User: What chemical problem does this site on the DRBM domain of Actinobacillus succinogenes ribonuclease 3 pose for an antibody Fv? Here are the starting sequences.

Target: DPKTRLQEYLQGKRLALPAYNVTDIQGEAHCQTFTVECHVENLDRTFVGVAGSRRKAEQVAAEQILKVLDI

Fv: VH: QVQLVQSGAEVKKPGASVKVSCRASGYTFTDYGISWVRQAPGQGLEWMGWIYPNSGVSDYSQKLQGRVTMTTDTSTNTVYMELRTLQSDDTAVYYCARQLGVLQSSSDDYKTSVWGQGTTVTVSS VL: DVVMTQSPLSLPVTLGQPASISCRSSQSVLRPFGSPLLNWFQQGPGQSPRRLIYKVSNRASGVPDRFSGSGSGTDFTLKISRVEAEDVGVYYCMQAPVQYDTFGGGTKVEIK

Backbone model:
Amino acid sequence: DPKTRLQEYLQGKRLALPAYNVTDIQGEAHCQTFTVECHVENLDRTFVGVAGSRRKAEQVAAEQILKVLDI
Amino acid sequence: QVQLVQSGAEVKKPGASVKVSCRASGYTFTDYGISWVRQAPGQGLEWMGWIYPNSGVSDYSQKLQGRVTMTTDTSTNTVYMELRTLQSDDTAVYYCARQLGVLQSSSDDYKTSVWGQGTTVTVSS
Amino acid sequence: DVVMTQSPLSLPVTLGQPASISCRSSQSVLRPFGSPLLNWFQQGPGQSPRRLIYKVSNRASGVPDRFSGSGSGTDFTLKISRVEAEDVGVYYCMQAPVQYDTFGGGTKVEIK
């Protein structure tokens, strides 16, 4: 789970936990698309995940950060 | 001393490509991302994209998607920006800049602004 | 996506007097944590840009106390408490919204 991996990495570095924020929700109640940004304290930009649920969008955003960190 | 040193000025014809280098020194190259920003004559700053040298992960502005590629060479602490299919409105000064923020917990000064000196690219027929 | 609008476009000032530059984003920054990722850059004549302010109000290393940033939501301000000759140049705001960094159009500060 990329969210758990990112959290464990940041805790190991004694950095703040990741902050997730829903920035957009599109579509009808049964077919929505969520846009989530994720921010980590040690980077000066956010990373975005888009998916059919908030949880999955958060996972996508976390995975982008894991790729940048190369972990 | 922390610095980014860019390759020299280029003159190109429309349709050609240009590849600008940006060599880092005085800090741990793989700890920071690098952004590229350009400035057409008399105009403001335009963000082009970023790359993280440690992983090679990059992203580009939507306007330039498909025409720009950023790469790194960690053995020489160098980032490259290649812009293809040049047009006259690509005439600009191209800057590399170190992002704030530290990928690793180092004692480096993450609050320090570090920009290359700029590379003038002129596209003329 | 996000448009950063600066005002004024040109700002003639008298040495020793204050200056104020506004930056407005087209999208509200919805962050329940910390300060927005709003930056200010300065570019002197013939020079590379340099970062002055990050996260709305934090000065970058080596930036004098006369520079301060403030704001929230969509509206942000850079202030120079006493303009000095070396402060001439163009000032840009930049926000790191959802996916892409976006610069404002710039504000040229001149001594009148």
């Amino acid at each position: 789970d990329p969210k758990t991996r990112l959290q464990e990495y940041l805790q190991g570095k004694r950095l703040a936990l990741p902050a997730y924020n829903v920035t957009d929700i599109q579509g009808e109640a049964h077919c929505q698309t969520f846009t989530v940004e994720c921010h980590v304290e040690n980077l000066d930009r956010t990373f975005v995940g888009v998916a059919g649920s908030r949880r999955k969008a958060e996972q996508v955003a976390a995975e982008q950060i894991l790729k940048v960190l190369d972990i | 001393q922390v610095q980014l040193v860019q390759s020299g000025a280029e003159v190109k014809k429309p349709g050609a490509s240009v590849k600008v280098s940006c060599r880092a020194s005085g800090y741990t190259f793989t700890d920071y991302g690098i952004s590229w920003v350009r400035q057409a004559p008399g105009q403001g700053l335009e963000w082009m994209g970023w790359i993280y040298p440690n992983s090679g992960v990059s992203d580009y502005s939507q306007k330039l998607q498909g025409r720009v590629t950023m790469t790194t060479d960690t053995s020489t602490n160098t980032v490259y920006m290649e812009l293809r299919t040049l047009q006259s409105d690509d005439t600009a000064v191209y800057y590399c800049a170190r992002q704030l923020g530290v990928l690793q917990s180092s004692s480096d000064d993450y609050k320090t602004s570090v920009w290359g000196q700029g590379t003038t690219v002129t596209v003329s027929s | 996506d996000v448009v950063m609008t600066q005002s004024p476009l040109s700002l003639p000032v008298t040495l020793g007097q204050p200056a104020s530059i506004s930056c407005r984003s087209s999208q509200s920054v919805l962050r329940p944590f910390g300060s927005p990722l709003l930056n200010w850059f300065q570019q002197g004549p013939g020079q590379s840009p340099r970062r002055l302010i990050y996260k709305v109000s934090n000065r970058a290393s080596g930036v004098p106390d006369r520079f301060s940033g403030s704001g929230s939501g969509t509206d942000f301000t850079l202030k120079i408490s006493r303009v000095e000759a070396e402060d001439v140049g163009v000032y840009y705001c930049m926000q790191a919204p959802v996916q892409y960094d976006t610069f404002g159009g710039g504000t040229k500060v001149e001594i009148k």

Expert: A loop with neighbouring opposite charges, Asp44 and Arg45, lies near hydrophobic Phe47 on a strand and Val68 on a helix. A binder has to cover greasy surface without stranding charges away from water.

All structures and outcomes here are computed, not measured, with each substitution's effect inferred from a modelled interface. Numbering is sequential along each chain. Antibody residues are marked heavy or light; the others are the target's.

User: What happens with heavy glutamine 99 to serine and heavy serine 105 to proline?

Expert: Both sit in CDR-H3, where heavy Gln99 grazes Asp44 and Arg45 and heavy Ser105 has no steady contact. Predicted binding is stronger, making this the current lead. Heavy Ser99 brushes Asp44 and heavy Pro105 packs against Leu15, although heavy Leu103 loses its contacts. Proline may stiffen the loop, but neither substitution is tested alone.

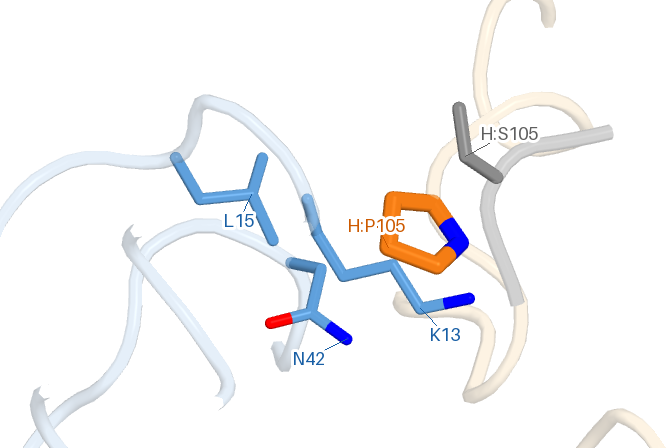
Heavy serine 105 to proline, with the old side chain gray, the new one orange, and target Lys13, Leu15 and Asn42 blue. Each close-up shows one of several predicted models, with close polar atoms joined by dashes; the description keeps to bonds found in a majority of the models.

User: And heavy tryptophan 50 to threonine with light lysine 55 to arginine?

Expert: Heavy Trp50, in CDR-H2, covers Arg45, Phe47 and Val68; light Lys55, in CDR-L2, skims His39 and Glu41. Computed binding goes down, so the lead stands. Heavy Thr50 hydrogen-bonds to Arg45, and light Arg55 to the Glu41 backbone. These bonds probably cannot repay the lost aromatic packing and a salt bridge lost between light Arg51 and Asp44.

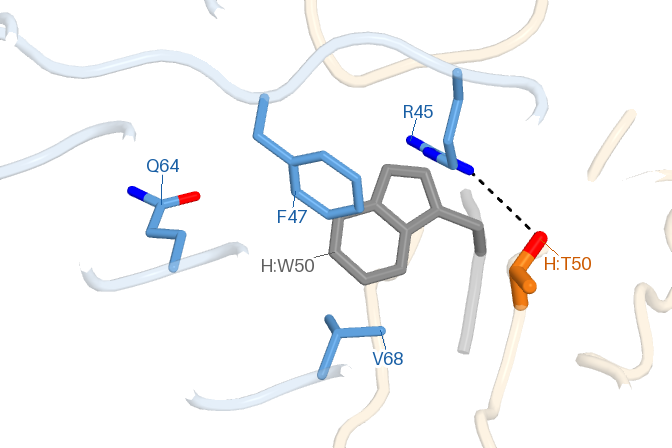
Heavy tryptophan 50 to threonine, beside Arg45, Phe47 and Val68.

User: What about heavy valine 102 to threonine and light leucine 37 to phenylalanine?

Expert: Heavy Val102 hydrogen-bonds to Asn42 through its backbone, while light Leu37, in CDR-L1, rests on His39 and Arg45. Predicted binding is about the same, and neither is kept. Heavy Thr102 retains the bonds, which need no particular side chain. Light Phe37 packs against His39 and Thr46, apparently an even trade.

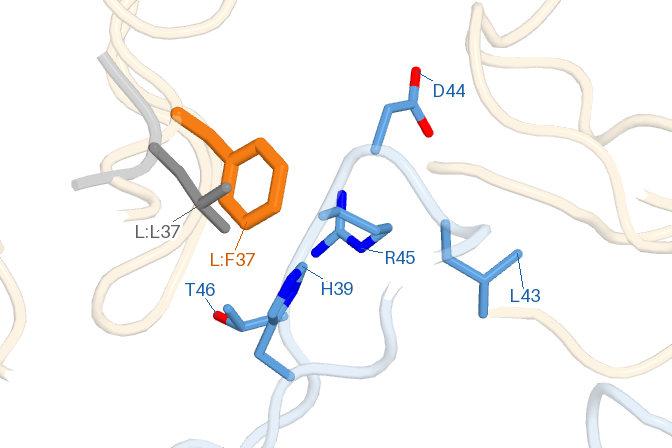
Light leucine 37 to phenylalanine, near His39, Arg45 and Thr46.

User: Light leucine 37 to glutamine with light proline 97 to glycine?

Expert: The leucine lies against His39 and Arg45, and the CDR-L3 proline only brushes Glu37 and Thr46. Computed binding holds level, so the lead stays. Light Gln37 meets Asp44, and the light Gly97 backbone bonds to Thr46. Glycine's added flexibility may offset that gain.

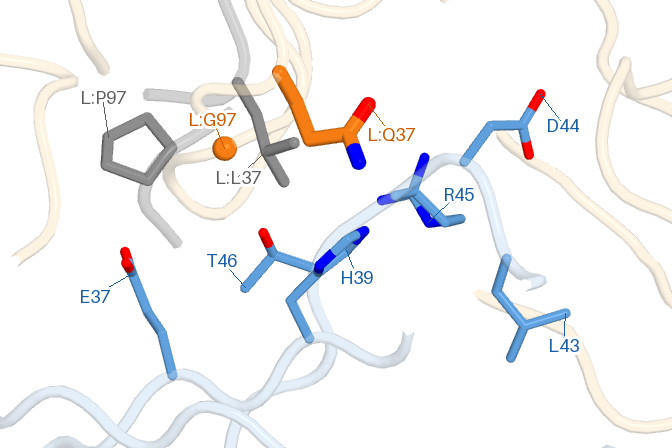
Light leucine 37 to glutamine and proline 97 to glycine, near His39, Asp44 and Thr46.

User: Heavy leucine 100 to phenylalanine with light glutamine 99 to arginine?

Expert: Heavy Leu100 touches Asp44 and bonds to it through the backbone; light Gln99 leans on Val48. The pair is predicted to improve binding and becomes the current lead. The pose shifts: heavy Phe100 spans Asp44 and Arg45, light Arg99 adds a backbone bond to Glu37, and heavy Val57 gains Phe47 and Gln64. Heavy Val102 releases Asn42. A flat ring may suit the charged loop, though the credit cannot be divided.

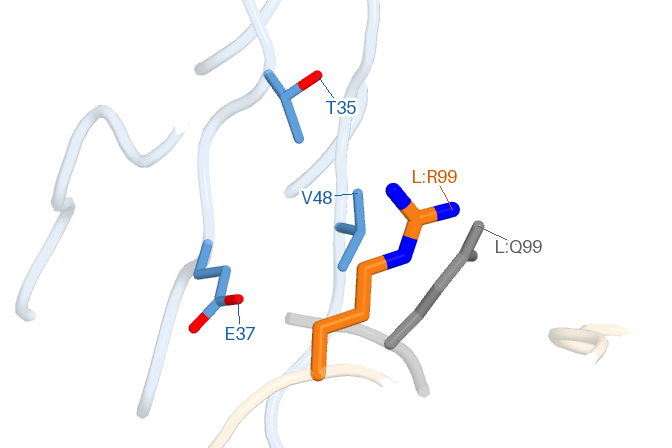
Light glutamine 99 to arginine, beside Thr35, Glu37 and Val48.

User: How about heavy valine 57 to tryptophan and light arginine 99 to lysine?

Expert: Heavy Val57 nestles among Phe47, Gln64, Lys67 and Val68, while light Arg99 engages Glu37 and Val48. Predicted binding is much weaker, and both are dropped. In a shifted pose, heavy Trp57 keeps only Val68, and light Lys99 makes a backbone bond to Arg45 instead. Tryptophan is probably too bulky between strand and helix.

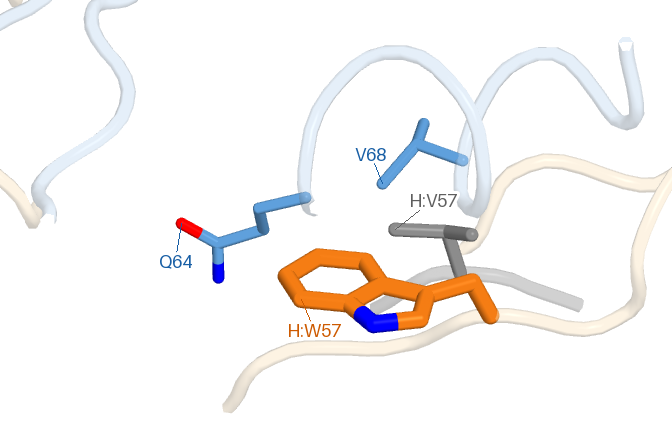
Heavy valine 57 to tryptophan near Gln64 and Val68, with the old binder laid onto the new pose.

User: Heavy tyrosine 110 to serine with light aspartate 101 to glycine?

Expert: Heavy Tyr110 packs and hydrogen-bonds with Asp44, and light Asp101 forms a salt bridge with Arg45. Computed binding falls sharply, leaving the lead in place. Neither replacement holds a steady contact, and the pose moves. Heavy Asp59 picks up Arg45, but that seems too little when both loop charges lose a partner.

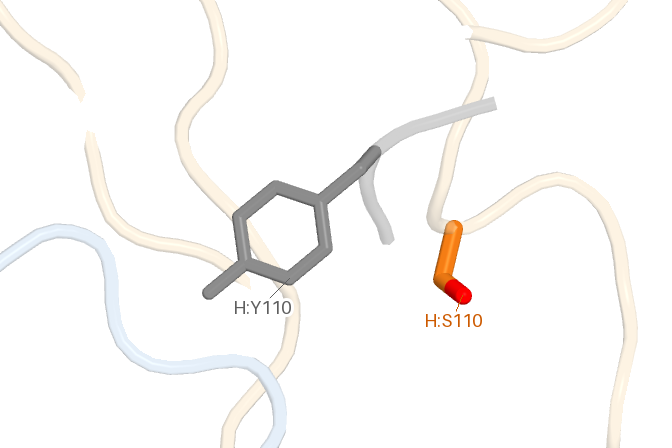
Heavy tyrosine 110 to serine, with the old binder laid onto the new pose and no target residue close enough to draw.

User: Heavy serine 55 to alanine with light aspartate 101 to asparagine?

Expert: Heavy Ser55 touches Lys67, and light Asp101 pairs with Arg45. This step is predicted to impair binding greatly and is set aside. Heavy Ala55 still touches Lys67, while light Asn101 offers Arg45 only a neutral hydrogen bond. Asparagine closely matches aspartate in shape, so the missing charge is the likelier cause.

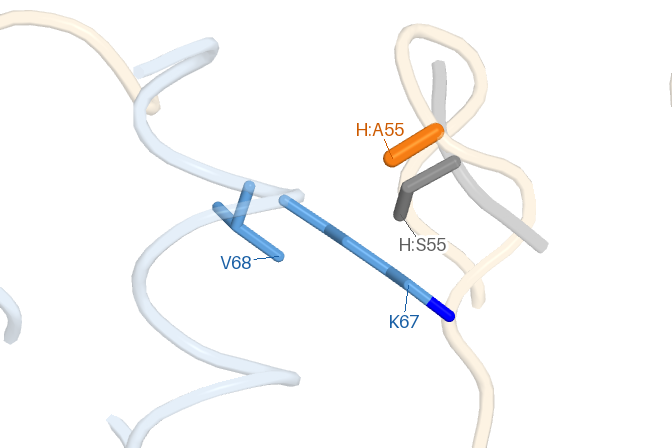
Heavy serine 55 to alanine, beside Lys67 and Val68.

User: Heavy valine 57 to isoleucine with heavy valine 102 to threonine?

Expert: Heavy Val57 bridges Phe47 and the helix, and heavy Val102 now rests on Val68. Predicted binding is weaker, so the lead is unchanged. The pose shifts, with heavy Ile57 losing Phe47 and Gln64 and heavy Thr102 bonding to Asn42. Even one extra carbon may crowd position 57, although the threonine could also contribute.

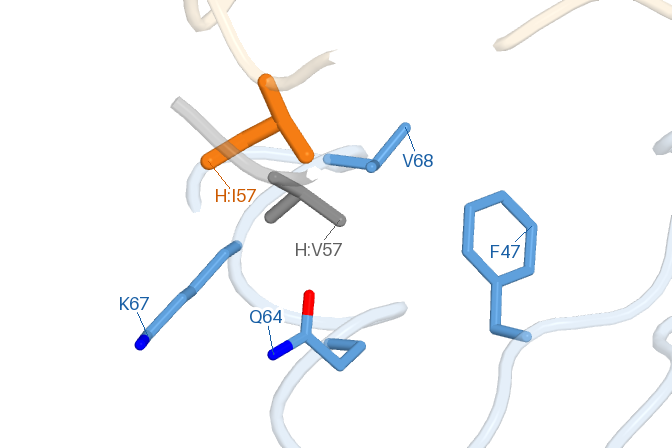
Heavy valine 57 to isoleucine, among Phe47, Gln64, Lys67 and Val68.

User: Heavy valine 57 to alanine with light leucine 37 to valine?

Expert: The valine contacts Phe47, Gln64, Lys67 and Val68; the leucine now sits against Asp44. Computed binding goes down steeply, and the pair is discarded. Heavy Ala57 merely grazes Gln64 and Val68, probably leaving a gap. Light Val37 keeps Asp44, but light Arg31 switches its salt bridge from Asp44 to Glu37, which may add to the cost.

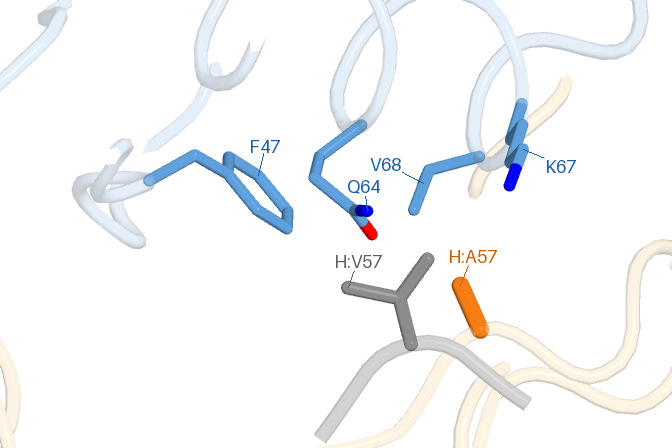
Heavy valine 57 to alanine, facing Phe47, Gln64, Lys67 and Val68.

User: Heavy phenylalanine 100 to tryptophan with light aspartate 101 to serine?

Expert: The ring covers Asp44 and Arg45, and the aspartate balances Arg45. Predicted binding is far weaker; the lead holds. Heavy Trp100 touches only Asp44, and light Ser101 has no lasting contact. Every neutral replacement of light Asp101 accompanies a large predicted drop, so tryptophan's own effect is unclear.

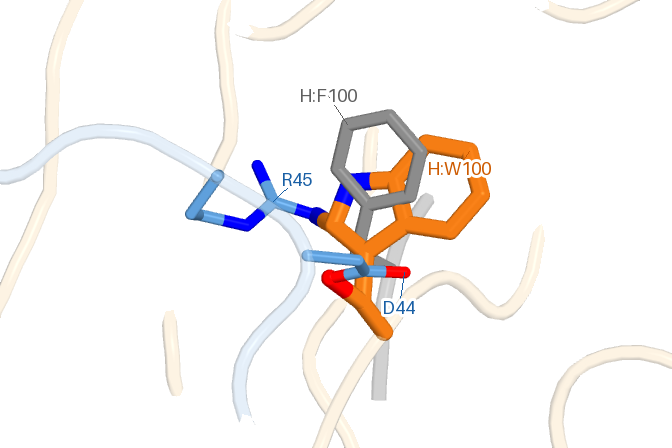
Heavy phenylalanine 100 to tryptophan, beside Asp44 and Arg45.

User: Heavy asparagine 54 to methionine with heavy serine 55 to tyrosine?

Expert: Heavy Asn54 hydrogen-bonds to the Val68 backbone, and heavy Ser55 meets Lys67. These substitutions are predicted to impair binding and are not kept. Both new side chains reach Asp70, with heavy Tyr55 bonding to it and retaining Lys67. Methionine cannot replace the amide's bond to the helix, which may matter more.

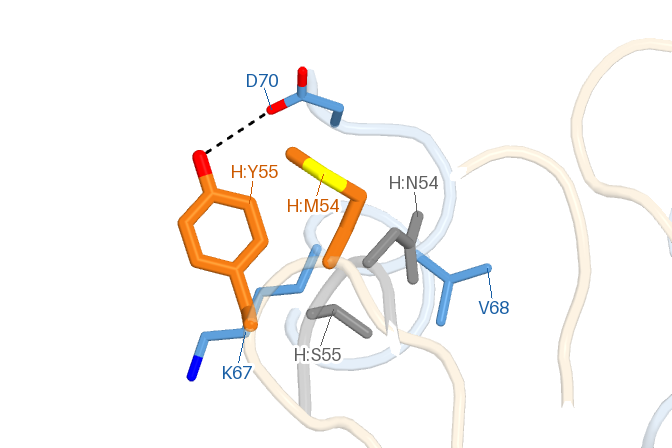
Heavy asparagine 54 to methionine and serine 55 to tyrosine, near Lys67, Val68 and Asp70.

User: Heavy phenylalanine 100 to tyrosine with light alanine 96 to serine?

Expert: Heavy Phe100 lies over Asp44 and Arg45, while light Ala96 has no steady contact. Computed binding goes up, and this becomes the current lead. Heavy Tyr100 keeps the same partners, and light Ser96 brushes Arg45 and Thr46. Hydroxyls may suit these polar surroundings, but the contacts do not explain the gain.

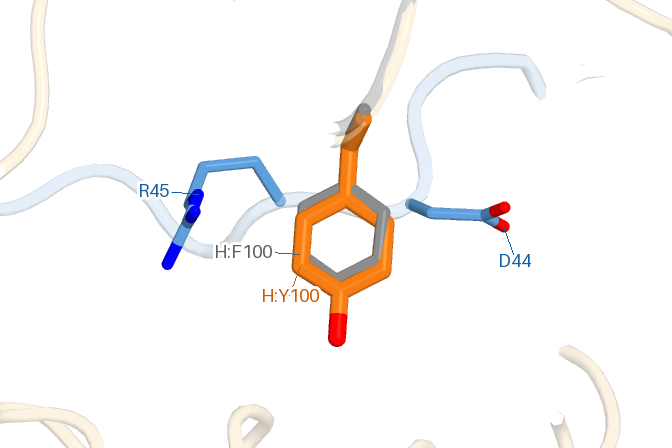
Heavy phenylalanine 100 to tyrosine, against Asp44 and Arg45.

User: Heavy tyrosine 52 to valine with light lysine 55 to asparagine?

Expert: Heavy Tyr52 spans Arg45, Phe47 and Val68, and light Lys55 now forms a salt bridge with Asp44. Predicted binding is much weaker, so neither carries forward. Heavy Val52 reaches only Val68, and light Asn55 loses steady contact. Both the lost ring and the lost charge plausibly count.

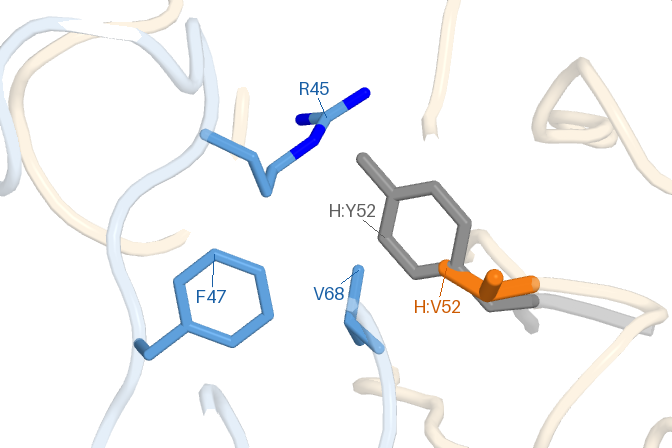
Heavy tyrosine 52 to valine, near Arg45, Phe47 and Val68.

User: Light leucine 37 to glycine with light serine 96 to glycine?

Expert: Light Leu37 packs against Asp44; light Ser96 skims Arg45 and Thr46. Computed binding goes down, and the lead remains. Light Gly37 loses contact, light Gly96 just brushes Thr46, and light Arg31 again leaves Asp44 for Glu37. In this pose, leucine may help hold that arginine in place.

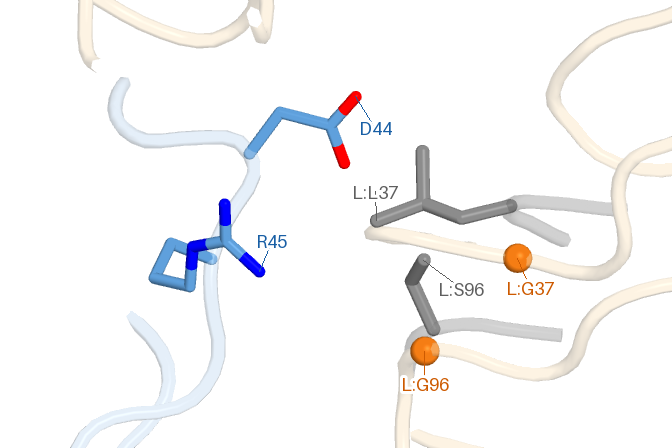
Light leucine 37 to glycine and serine 96 to glycine, near Asp44 and Arg45.

User: Heavy valine 57 to tryptophan with light leucine 37 to aspartate?

Expert: The valine fits between Phe47 and the helix, and the leucine adjoins Asp44. The step is predicted to impair binding severely and is dropped. The pose shifts, heavy Trp57 loses Gln64 and Lys67, and light Asp37 hardly meets Asp44. Crowding and repulsion between like charges are both plausible.

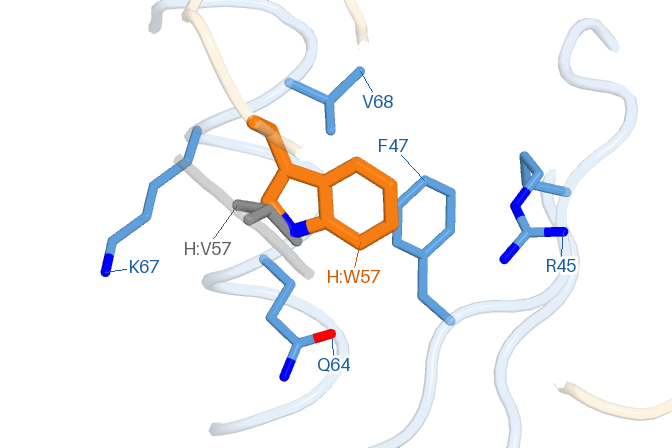
Heavy valine 57 to tryptophan, among Phe47, Gln64, Lys67 and Val68.

User: Which design is best overall, and what does this target want?

Expert: The best carries heavy Ser99, Tyr100 and Pro105 with light Ser96 and Arg99. Its predicted binding is far stronger than the starting design's, and its modelled interface is confident.

Final Fv: VH: QVQLVQSGAEVKKPGASVKVSCRASGYTFTDYGISWVRQAPGQGLEWMGWIYPNSGVSDYSQKLQGRVTMTTDTSTNTVYMELRTLQSDDTAVYYCARSYGVLQPSSDDYKTSVWGQGTTVTVSS VL: DVVMTQSPLSLPVTLGQPASISCRSSQSVLRPFGSPLLNWFQQGPGQSPRRLIYKVSNRASGVPDRFSGSGSGTDFTLKISRVEAEDVGVYYCMQSPVRYDTFGGGTKVEIK

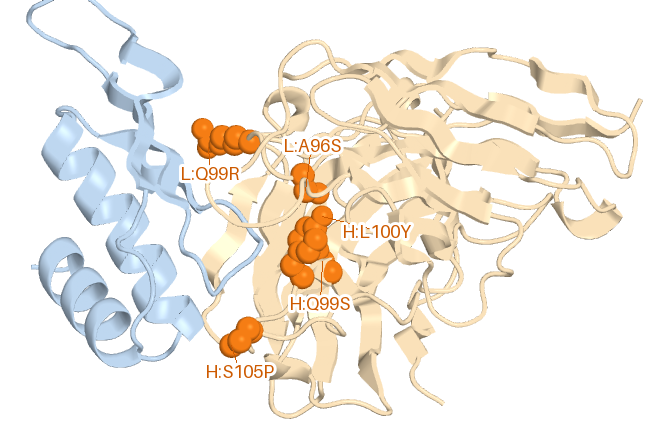
The whole final complex, with the target pale blue, the binder pale orange, and side chains that differ from the start as orange spheres.

The predictions favor giving both loop charges partners: light Asp101 for Arg45, and light Arg31, light Lys55 and heavy Tyr110 for Asp44, with heavy Tyr100 lying across both. They favor aromatic rings at heavy 50 and 52 over Arg45 and Phe47, a snug valine at heavy 57, and a hydrogen-bond donor at heavy 54 for the Val68 backbone. Light Arg99 covers Val48 on the strand.

They disfavor neutralizing light 101, shrinking those rings, or making heavy 57 larger or smaller. Light 37 tolerates phenylalanine or glutamine in the earlier pose, but small or acidic residues accompany weaker predicted binding in the later one. Because substitutions come in pairs, these preferences remain inferences.